Side-chain swaps in a nanobody against a Sphingomonas PepSY protein

Our target is a PepSY domain-containing protein from Sphingomonas, possibly a single domain of it: MNFDRAGWAAERGNYDGESRRGGMVAQLDDAGITVGAARETVRSLLGEPDSTGPAADIYFLGRSATGPSFETYRIDYDSAGKVRAARVQRS

Our starting nanobody, numbered sequentially along the chain, is: QVQLVESGGGLVQPGGRLRLSCAASGFKFSMADMQWYRQSPGTERELVAAITADGGTTDYGDSVKGRFTISRDNAKTTVYLEMNSLKPEDTATYYCSAEFFGFPYWGRGTQVTVSS

A model of the two together, with the target as the first chain:
């Protein structure tokens, strides 16, 4: 199934509950979020990150329905601005 | 986007007090850890105080413990630094910092000068 870019974008800023982004993570590799992908390609597909550093972008993935825990998708870049790793992190 | 605007700095005599404010916008304030840092010319920037997003944990630099208090008001999206018993060595530019999803964001700073 193709990555739902519009559905991903619609969840931006949704920090208070469950988010559709969490269910989309399995599709990101096939959509082009792989080791070696350009940071610009990542930003084009996923939009503005929720937080960012010199060599990383962070996208919020949602909270548990029953508690305060949440997940983020962290993308790390090498010195050439290419994806080095992409992974889910739990709070 | 992310904005952190410090205020409340100024000139004060030794033993005096000041209250700094940092108004935040452009992110979910209730999810950010907040910090105050300071820096004097010729020195490294140092942590002054930190407060967690939920307000449950605070931490202080050794030189300010017992004199400074950090607090936050999530309804006003503002973090505060109450500074008491000020000393000439507290003279510095004070910076507000937000850590949001693991990365820091910085304000422009406000000058505090304790008469030396």
């Amino acid at each position: 199934m193709n990555f739902d870019r519009a559905g991903w974008a619609a969840e931006r800023g949704n920090y208070d509950g469950e988010s559709r982004r969490g269910g989309m993570v399995a599709q990101l590799d096939d959509a082009g979020i792989t080791v070696g992908a350009a940071r610009e390609t990542v930003r084009s597909l996923l939009g503005e990150p929720d937080s960012t550093g010199p060599a990383a972008d962070i996208y919020f993935l949602g909270r548990s329905a029953t508690g305060p825990s949440f997940e983020t998708y962290r993308i790390d870049y090498d010195s050439a601005g290419k994806v080095r790793a992409a992974r889910v992190q739990r709070s | 986007q992310v904005q952190l605007v410090e205020s409340g700095g100024g000139l004060v005599q030794p033993g005096g007090r000041l209250r700094l404010s940092c108004a935040a916008s452009g992110f979910k304030f209730s999810m950010a850890d907040m910090q105050w840092y300071r820096q004097s010319p010729g020195t490294e920037r140092e942590l002054v105080a930190a407060i967690t997003a939920d307000g449950g944990t605070t931490d202080y630099g050794d030189s300010v413990k017992g004199r400074f208090t950090i607090s936050r008001d999530n309804a006003k999206t503002t973090v505060y630094l109450e500074m008491n018993s000020l000393k000439p060595e507290d003279t510095a530019t004070y910076y507000c910092s937000a850590e949001f999803f693991g990365f820091p964001y910085w304000g422009r700073g406000t000058q505090v000068t304790v008469s030396s």

All the structures and binding outcomes here are computed predictions, and none has been measured in an experiment.

Variant 1. We put arginine in place of the nanobody's Lys28, in CDR1, and leucine in place of its Phe103, in CDR3. Predicted affinity is higher. Arginine does what lysine did, lying against target Tyr15 and forming a salt bridge with target Asp16. Leucine keeps the phenylalanine's contacts with target Thr52, Ala56 and Ile58 while trading Gly53 for Ser51, which the binder's Phe100 now packs against too. We cannot divide the credit between the swaps, and both go into the new parent, the design we build on.

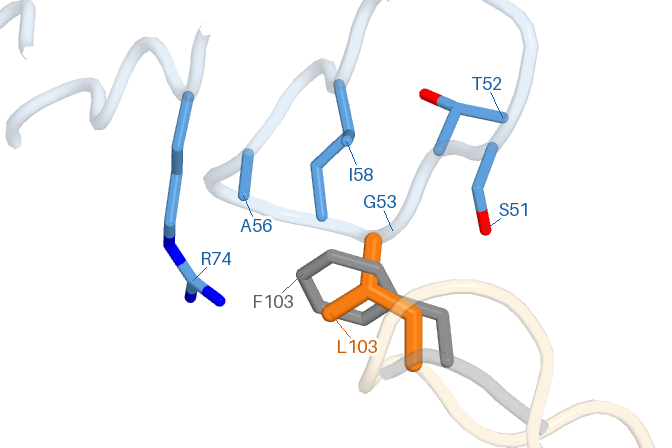
Leucine in place of Phe103 near target Ser51, Thr52, Ala56 and Ile58, with the old side chain gray, the new one orange and target residues blue. These views use one predicted model apiece and draw its polar contacts as dashes; the text follows the consensus of the predictions, so the two can differ.

Variant 2. In CDR3 we try tryptophan in place of Phe100 and valine in place of Phe101. The pair is predicted to be severely damaging, and no reliable complex emerges. In the parent, both rings touch target Tyr15, Asp50 and Ser51, and Phe101 also reaches target Ile58, Phe60, Phe70 and Thr72. Tryptophan may be too bulky, valine too short, or both. We keep the parent.

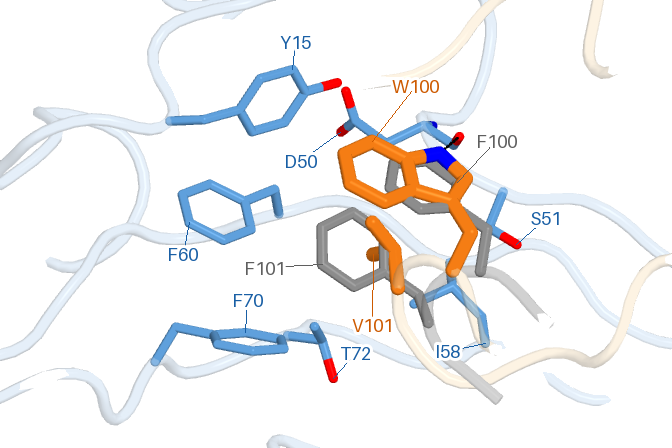
Tryptophan in place of Phe100 and valine in place of Phe101, with target Tyr15, Ser51, Phe60 and Phe70.

Variant 3. Next comes proline in place of Arg28, with lysine in place of Tyr105 in CDR3. Together they are expected to hurt badly, and the nanobody's placement becomes uncertain. Proline has no charge to offer target Asp16. Tyr105 hydrogen-bonds to target Ser51 and the backbone of Thr52, an arrangement that a flexible lysine might struggle to copy. Either swap could be responsible, and neither is kept.

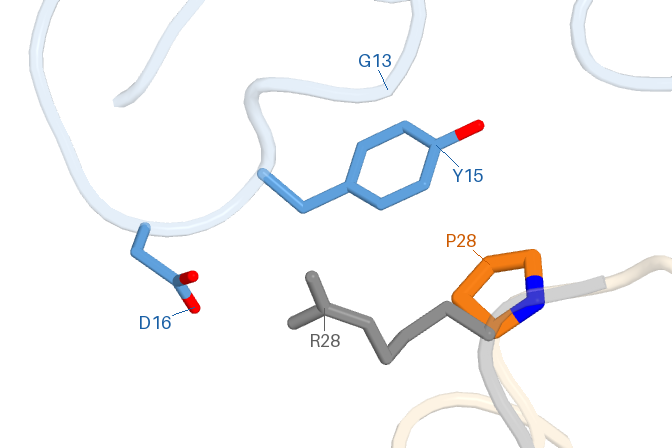
Proline in place of Arg28, laid onto the parent's pose beside target Gly13, Tyr15 and Asp16.

Variant 4. With leucine in place of Phe101, the modelled interaction gets stronger. Leucine gives up the ring's contacts with target Tyr15 and Thr72 but holds on to Asp50, Ser51, Ile58, Phe60 and Phe70. The binder's Met31 also recovers a contact with target Phe60 that it had at the start. So a residue can touch fewer neighbours and still do better, perhaps because a branched side chain sits more comfortably against this largely hydrophobic patch. This is our new parent.

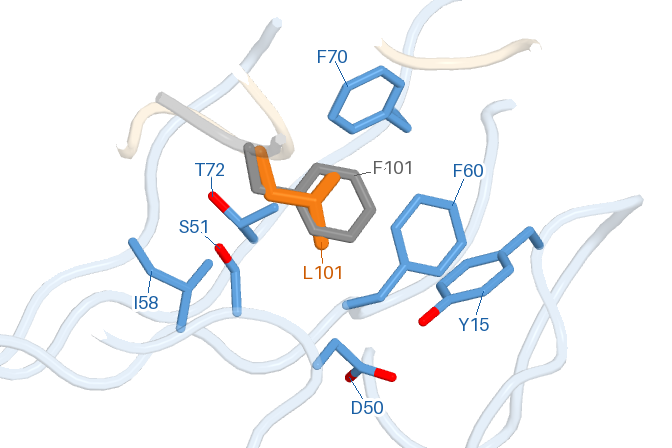
Leucine in place of Phe101 among target Asp50, Ser51, Ile58, Phe60 and Phe70.

Variant 5. Histidine in place of Phe100 is predicted to be very harmful, leaving no dependable binding pose. The parent's phenyl ring rests on target Tyr15 and Ser51, while its backbone hydrogen-bonds to that serine. Histidine has the same backbone, so the likely trouble is its smaller, more polar ring. Phenylalanine stays.

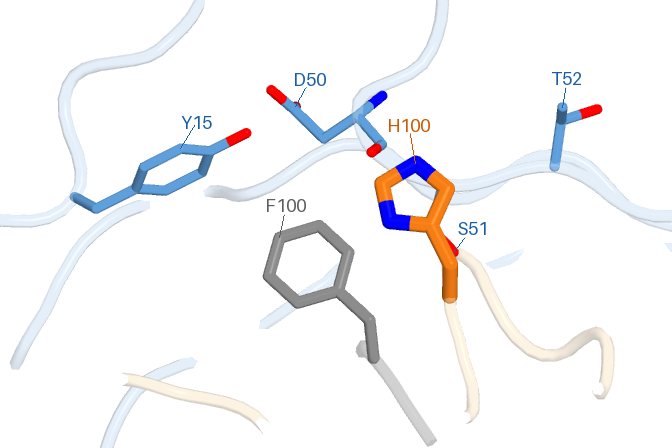
Histidine in place of Phe100, overlaid on the parent's pose near target Tyr15, Asp50 and Ser51.

Variant 6. Now take phenylalanine in place of Tyr105. Predicted affinity is much lower. We have removed only a hydroxyl group, yet the hydrogen bonds to target Ser51 and the Thr52 backbone both disappear, and the ring just grazes those residues. The binder's Leu103 also loses target Ala56. The hydroxyl seems to tie this end of CDR3 to the target strand, so we keep it.

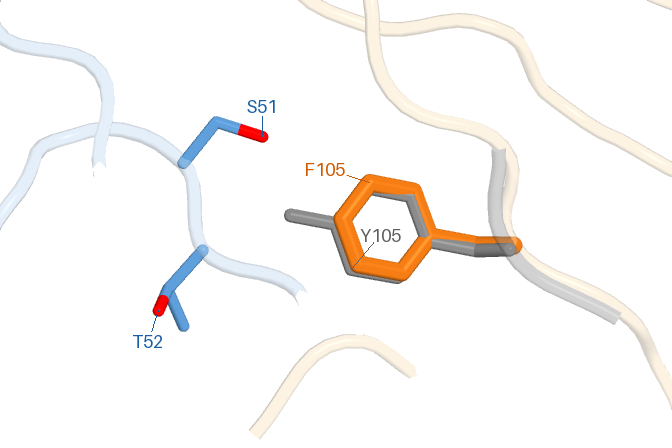
Phenylalanine in place of Tyr105, next to target Ser51 and Thr52.

Variant 7. Here we combine glutamine in place of Arg28 with tyrosine in place of Phe100, and the modelled interaction gets far weaker. Glutamine still lies against target Tyr15 but, being neutral, loses the salt bridge to Asp16. Tyrosine keeps both the packing and the backbone hydrogen bond at target Ser51, and exchanges packing on Tyr15 for a hydrogen bond to it. That new bond does not rescue the pair, and the parent stands.

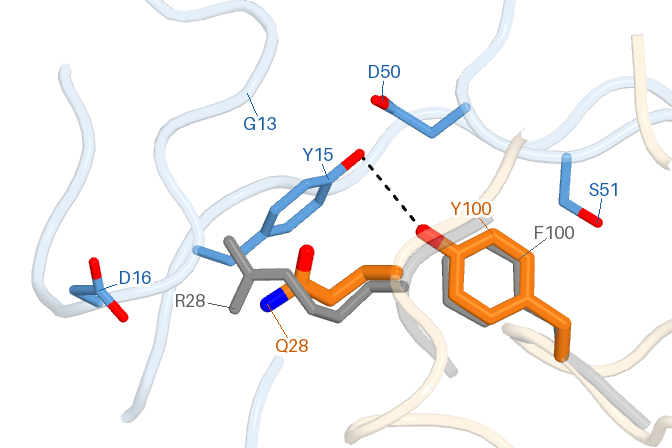
Glutamine in place of Arg28 and tyrosine in place of Phe100, with target Tyr15, Asp16 and Ser51.

Variant 8. What about tyrosine in place of Phe100 on its own? It is expected to hurt greatly. The contacts with target Ser51 survive, but the packing on Tyr15 goes, and the binder's Leu101 comes away from target Ile58 and Phe60. A new backbone hydrogen bond from the binder's Gly102 to target Arg74 does not compensate. The added hydroxyl appears to shift the loop, and we drop it. Since this swap alone is so costly, the previous variant says little about glutamine at 28.

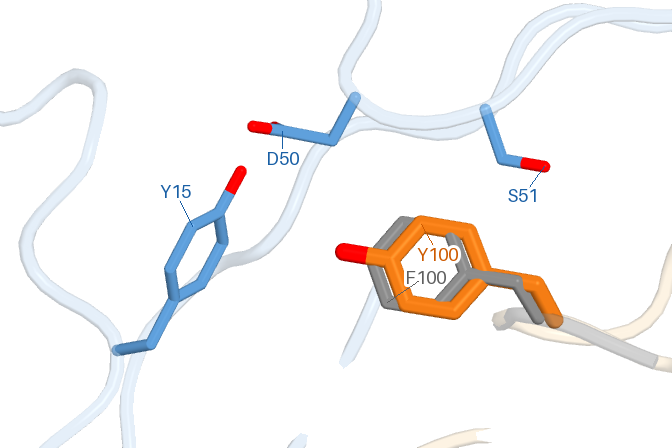
Tyrosine in place of Phe100, beside target Tyr15, Asp50 and Ser51.

Variant 9. In CDR1, aspartate in place of Met31 is predicted to be highly damaging, with no trustworthy pose for the complex. Methionine lays a flexible, nonpolar chain against the rings of target Tyr15 and Phe60. Aspartate is shorter and charged, and it would probably pay heavily to shed its water there. We stay with methionine.

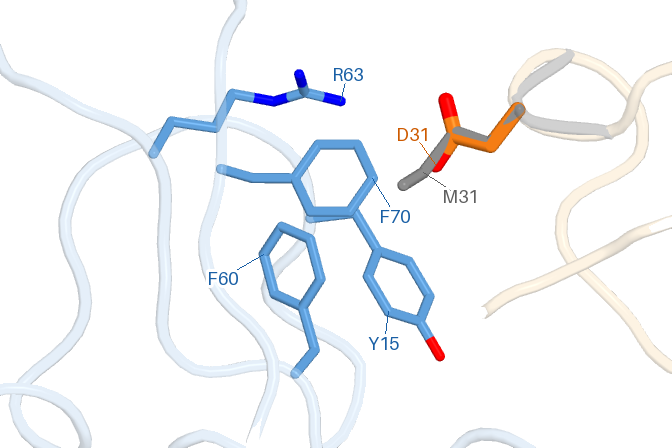
Aspartate in place of Met31, set onto the parent's pose near target Tyr15, Phe60, Arg63 and Phe70.

Variant 10. When we put leucine in place of Tyr105, predicted affinity falls sharply. Leucine cannot make tyrosine's hydrogen bonds to target Ser51 and Thr52, and it finds no lasting contact of its own. As with phenylalanine, hydrophobic bulk looks like a poor substitute at this polar spot. The parent is unchanged.

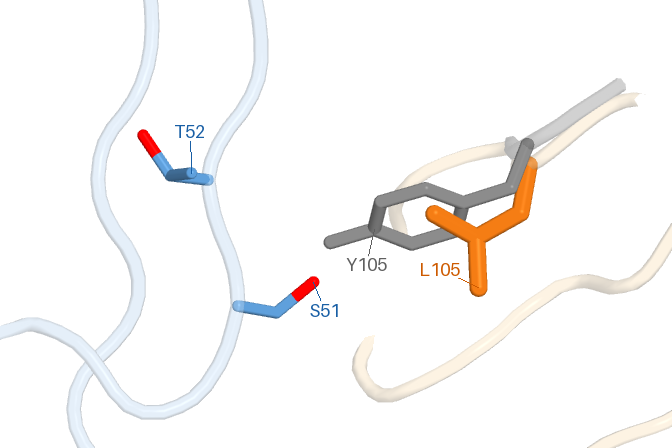
Leucine in place of Tyr105, shown with target Ser51 and Thr52.

Variant 11. Lysine in place of Tyr105, this time alone, is predicted to be harmful, though less so than phenylalanine or leucine. It keeps a hydrogen bond to the backbone of target Thr52 and loses the one to Ser51. Lysine can donate hydrogen bonds, so it may be doing part of tyrosine's job, but we retain the tyrosine.

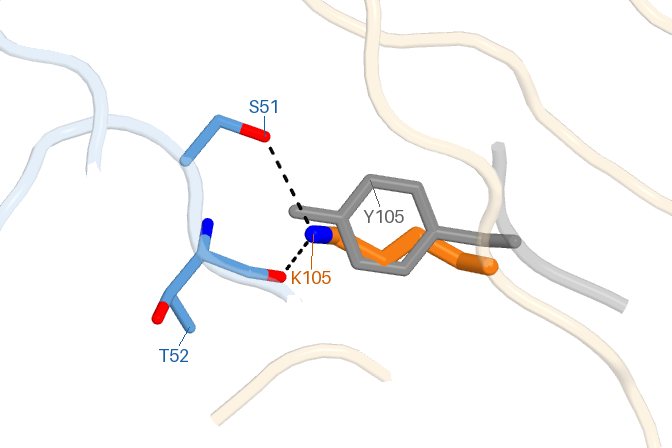
Lysine in place of Tyr105, alongside target Ser51 and Thr52.

Variant 12. Tyrosine in place of Gly102, in CDR3, is predicted to be advantageous. Glycine has no side chain and only brushes target Arg74. The new ring packs against target Ile58 and Phe70, while the binder's Leu101 lets go of Ile58. The gain plausibly comes from covering more of that hydrophobic surface, using a position that contributed little before. We carry this forward as the parent.

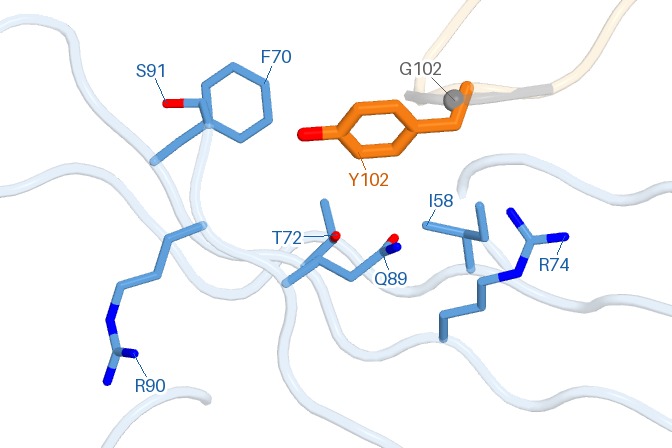
Tyrosine in place of Gly102, with target Ile58, Phe70, Thr72 and Arg74.

Variant 13. With alanine in place of Tyr105, predicted affinity is lower. Both hydrogen bonds go, alanine makes no steady contact with the target, and the binder's Phe100 stops packing on target Ser51. Yet the penalty is milder than phenylalanine or leucine incurred on the earlier parent, so lost hydrogen bonds cannot be the whole story. The contacts do not explain that difference. Tyrosine remains.

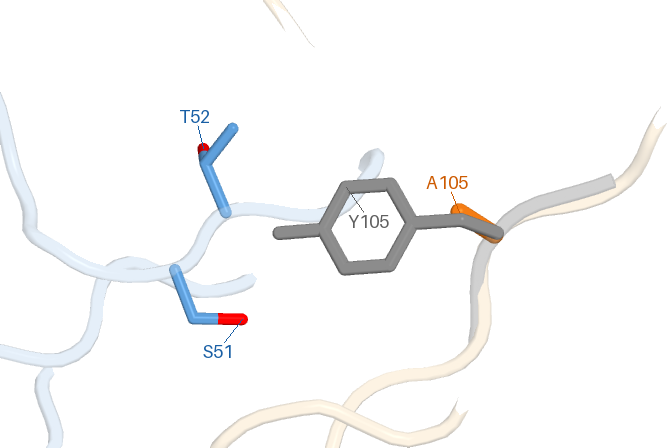
Alanine in place of Tyr105, near target Ser51 and Thr52.

Variant 14. We try histidine in place of Leu103, which is expected to hurt a great deal and yields no well-defined complex. Leucine sits against target Ser51, Thr52, Ala56 and Ile58. This site has accommodated a phenylalanine, so histidine's polarity is a likelier problem than its size. We leave leucine there.

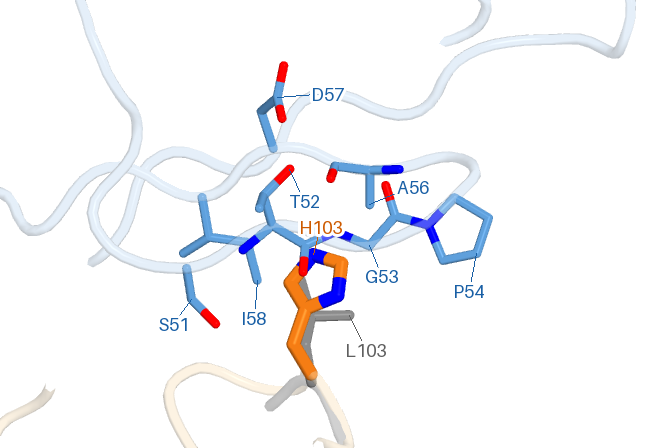
Histidine in place of Leu103, superimposed on the parent's pose by target Ser51, Thr52, Ala56 and Ile58.

Variant 15. This one pairs proline in place of Arg28 with isoleucine in place of Leu103. The modelled interaction becomes much weaker. Proline still touches target Tyr15, but the salt bridge to Asp16 is gone. Isoleucine keeps target Ser51, Thr52 and Ile58 and trades Ala56 for Gly53, while the binder's Leu101 regains Ile58. The missing charge, a stiffer CDR1 or isoleucine's different branching could each contribute. We take neither swap.

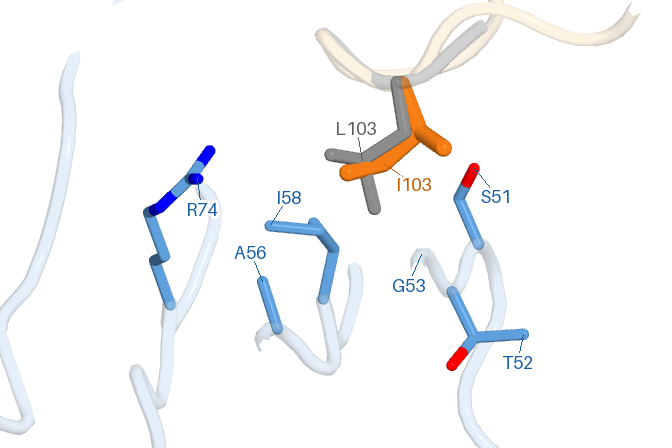
Isoleucine in place of Leu103, among target Ser51, Thr52, Gly53, Ala56 and Ile58.

Variant 16. Asparagine in place of Phe100, together with histidine in place of Tyr105, is predicted to be very damaging, and the nanobody has no convincing pose. Asparagine removes the ring that lay on target Tyr15, and histidine may be too short to reproduce tyrosine's hydrogen bonds to target Ser51 and Thr52. Both positions have been sensitive on their own, so we cannot single one out. The parent holds.

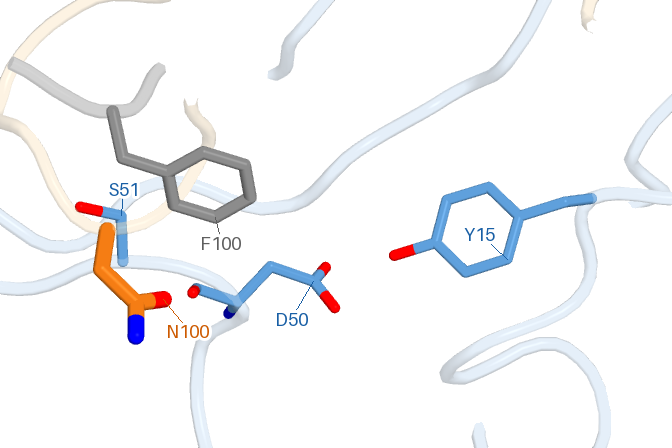
Asparagine in place of Phe100, with target Tyr15, Asp50 and Ser51.

Variant 17. For leucine in place of Tyr102, predicted affinity is far lower. Leucine does not take over the ring's packing on target Ile58 and Phe70, and merely skims target Thr72, Arg74, Gln89 and Ser91. The binder's Leu103 loses target Ala56 as well. Since even glycine served in earlier parents, a side chain that misses the hydrophobic patch may be worse than none. We keep tyrosine.

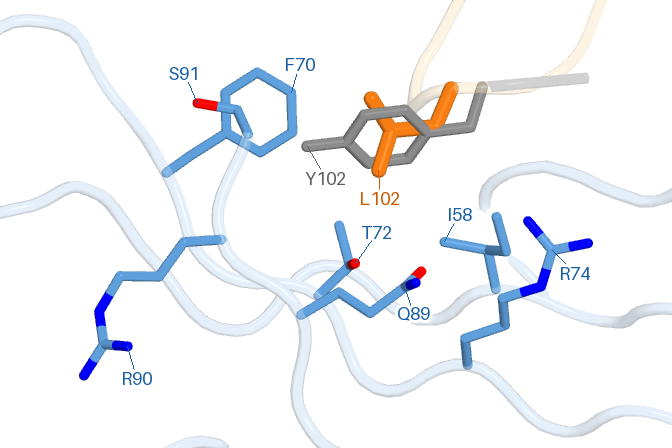
Leucine in place of Tyr102, with target Ile58, Phe70, Thr72, Arg74, Gln89 and Ser91.

Variant 18. Serine in place of Leu101 is expected to hurt severely, and the complex can no longer be placed with confidence. Leucine packs against target Asp50, Ser51, Phe60 and Phe70. A small, polar serine would probably leave a gap beside those two rings, so we discard the swap.

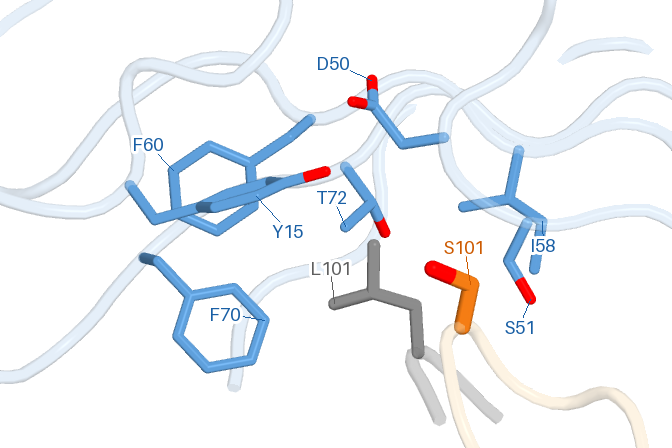
Serine in place of Leu101, laid onto the parent's pose among target Asp50, Ser51, Phe60 and Phe70.

That leaves variant 12 as the best design, with a confidently modelled interface and a predicted affinity far above that of the start. It carries arginine in place of Lys28, leucine in place of both Phe101 and Phe103, and tyrosine in place of Gly102.

Its sequence is: QVQLVESGGGLVQPGGRLRLSCAASGFRFSMADMQWYRQSPGTERELVAAITADGGTTDYGDSVKGRFTISRDNAKTTVYLEMNSLKPEDTATYYCSAEFLYLPYWGRGTQVTVSS

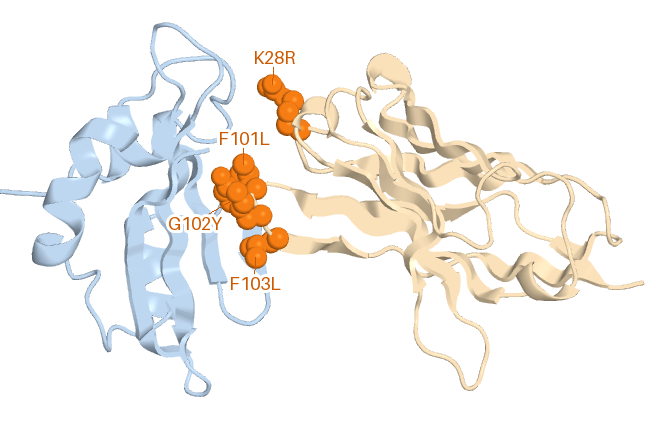
The whole final complex, with the target pale blue, the binder pale orange and the side chains that differ from the start as orange spheres.

So what does this target want? The predictions favor a CDR3 that lays nonpolar and aromatic side chains across the target's strands. That means phenylalanine at binder position 100 against target Tyr15 and Ser51, leucine at 101 against target Phe60 and Phe70, and tyrosine at 102 over target Ile58 and Phe70. Leucine at 103 covers target Ala56 and Ile58, although its benefit was seen only together with arginine at 28. Hydrogen bonds to the target's Ser51 and Thr52 complete the arrangement, from the binder's backbone at 100 and from tyrosine at 105, which outperforms every replacement tried.

In CDR1, the predictions favor methionine at 31 against target Tyr15 and Phe60. They are also consistent with a positive charge at 28 facing target Asp16, though that position was never changed alone.

They argue against small polar or charged residues at binder positions 31 and 101, histidine at 100 or 103, and leucine at 102 or 105. Even a single hydroxyl matters here: adding one at 100 or removing one at 105 is expected to cost much of the binding.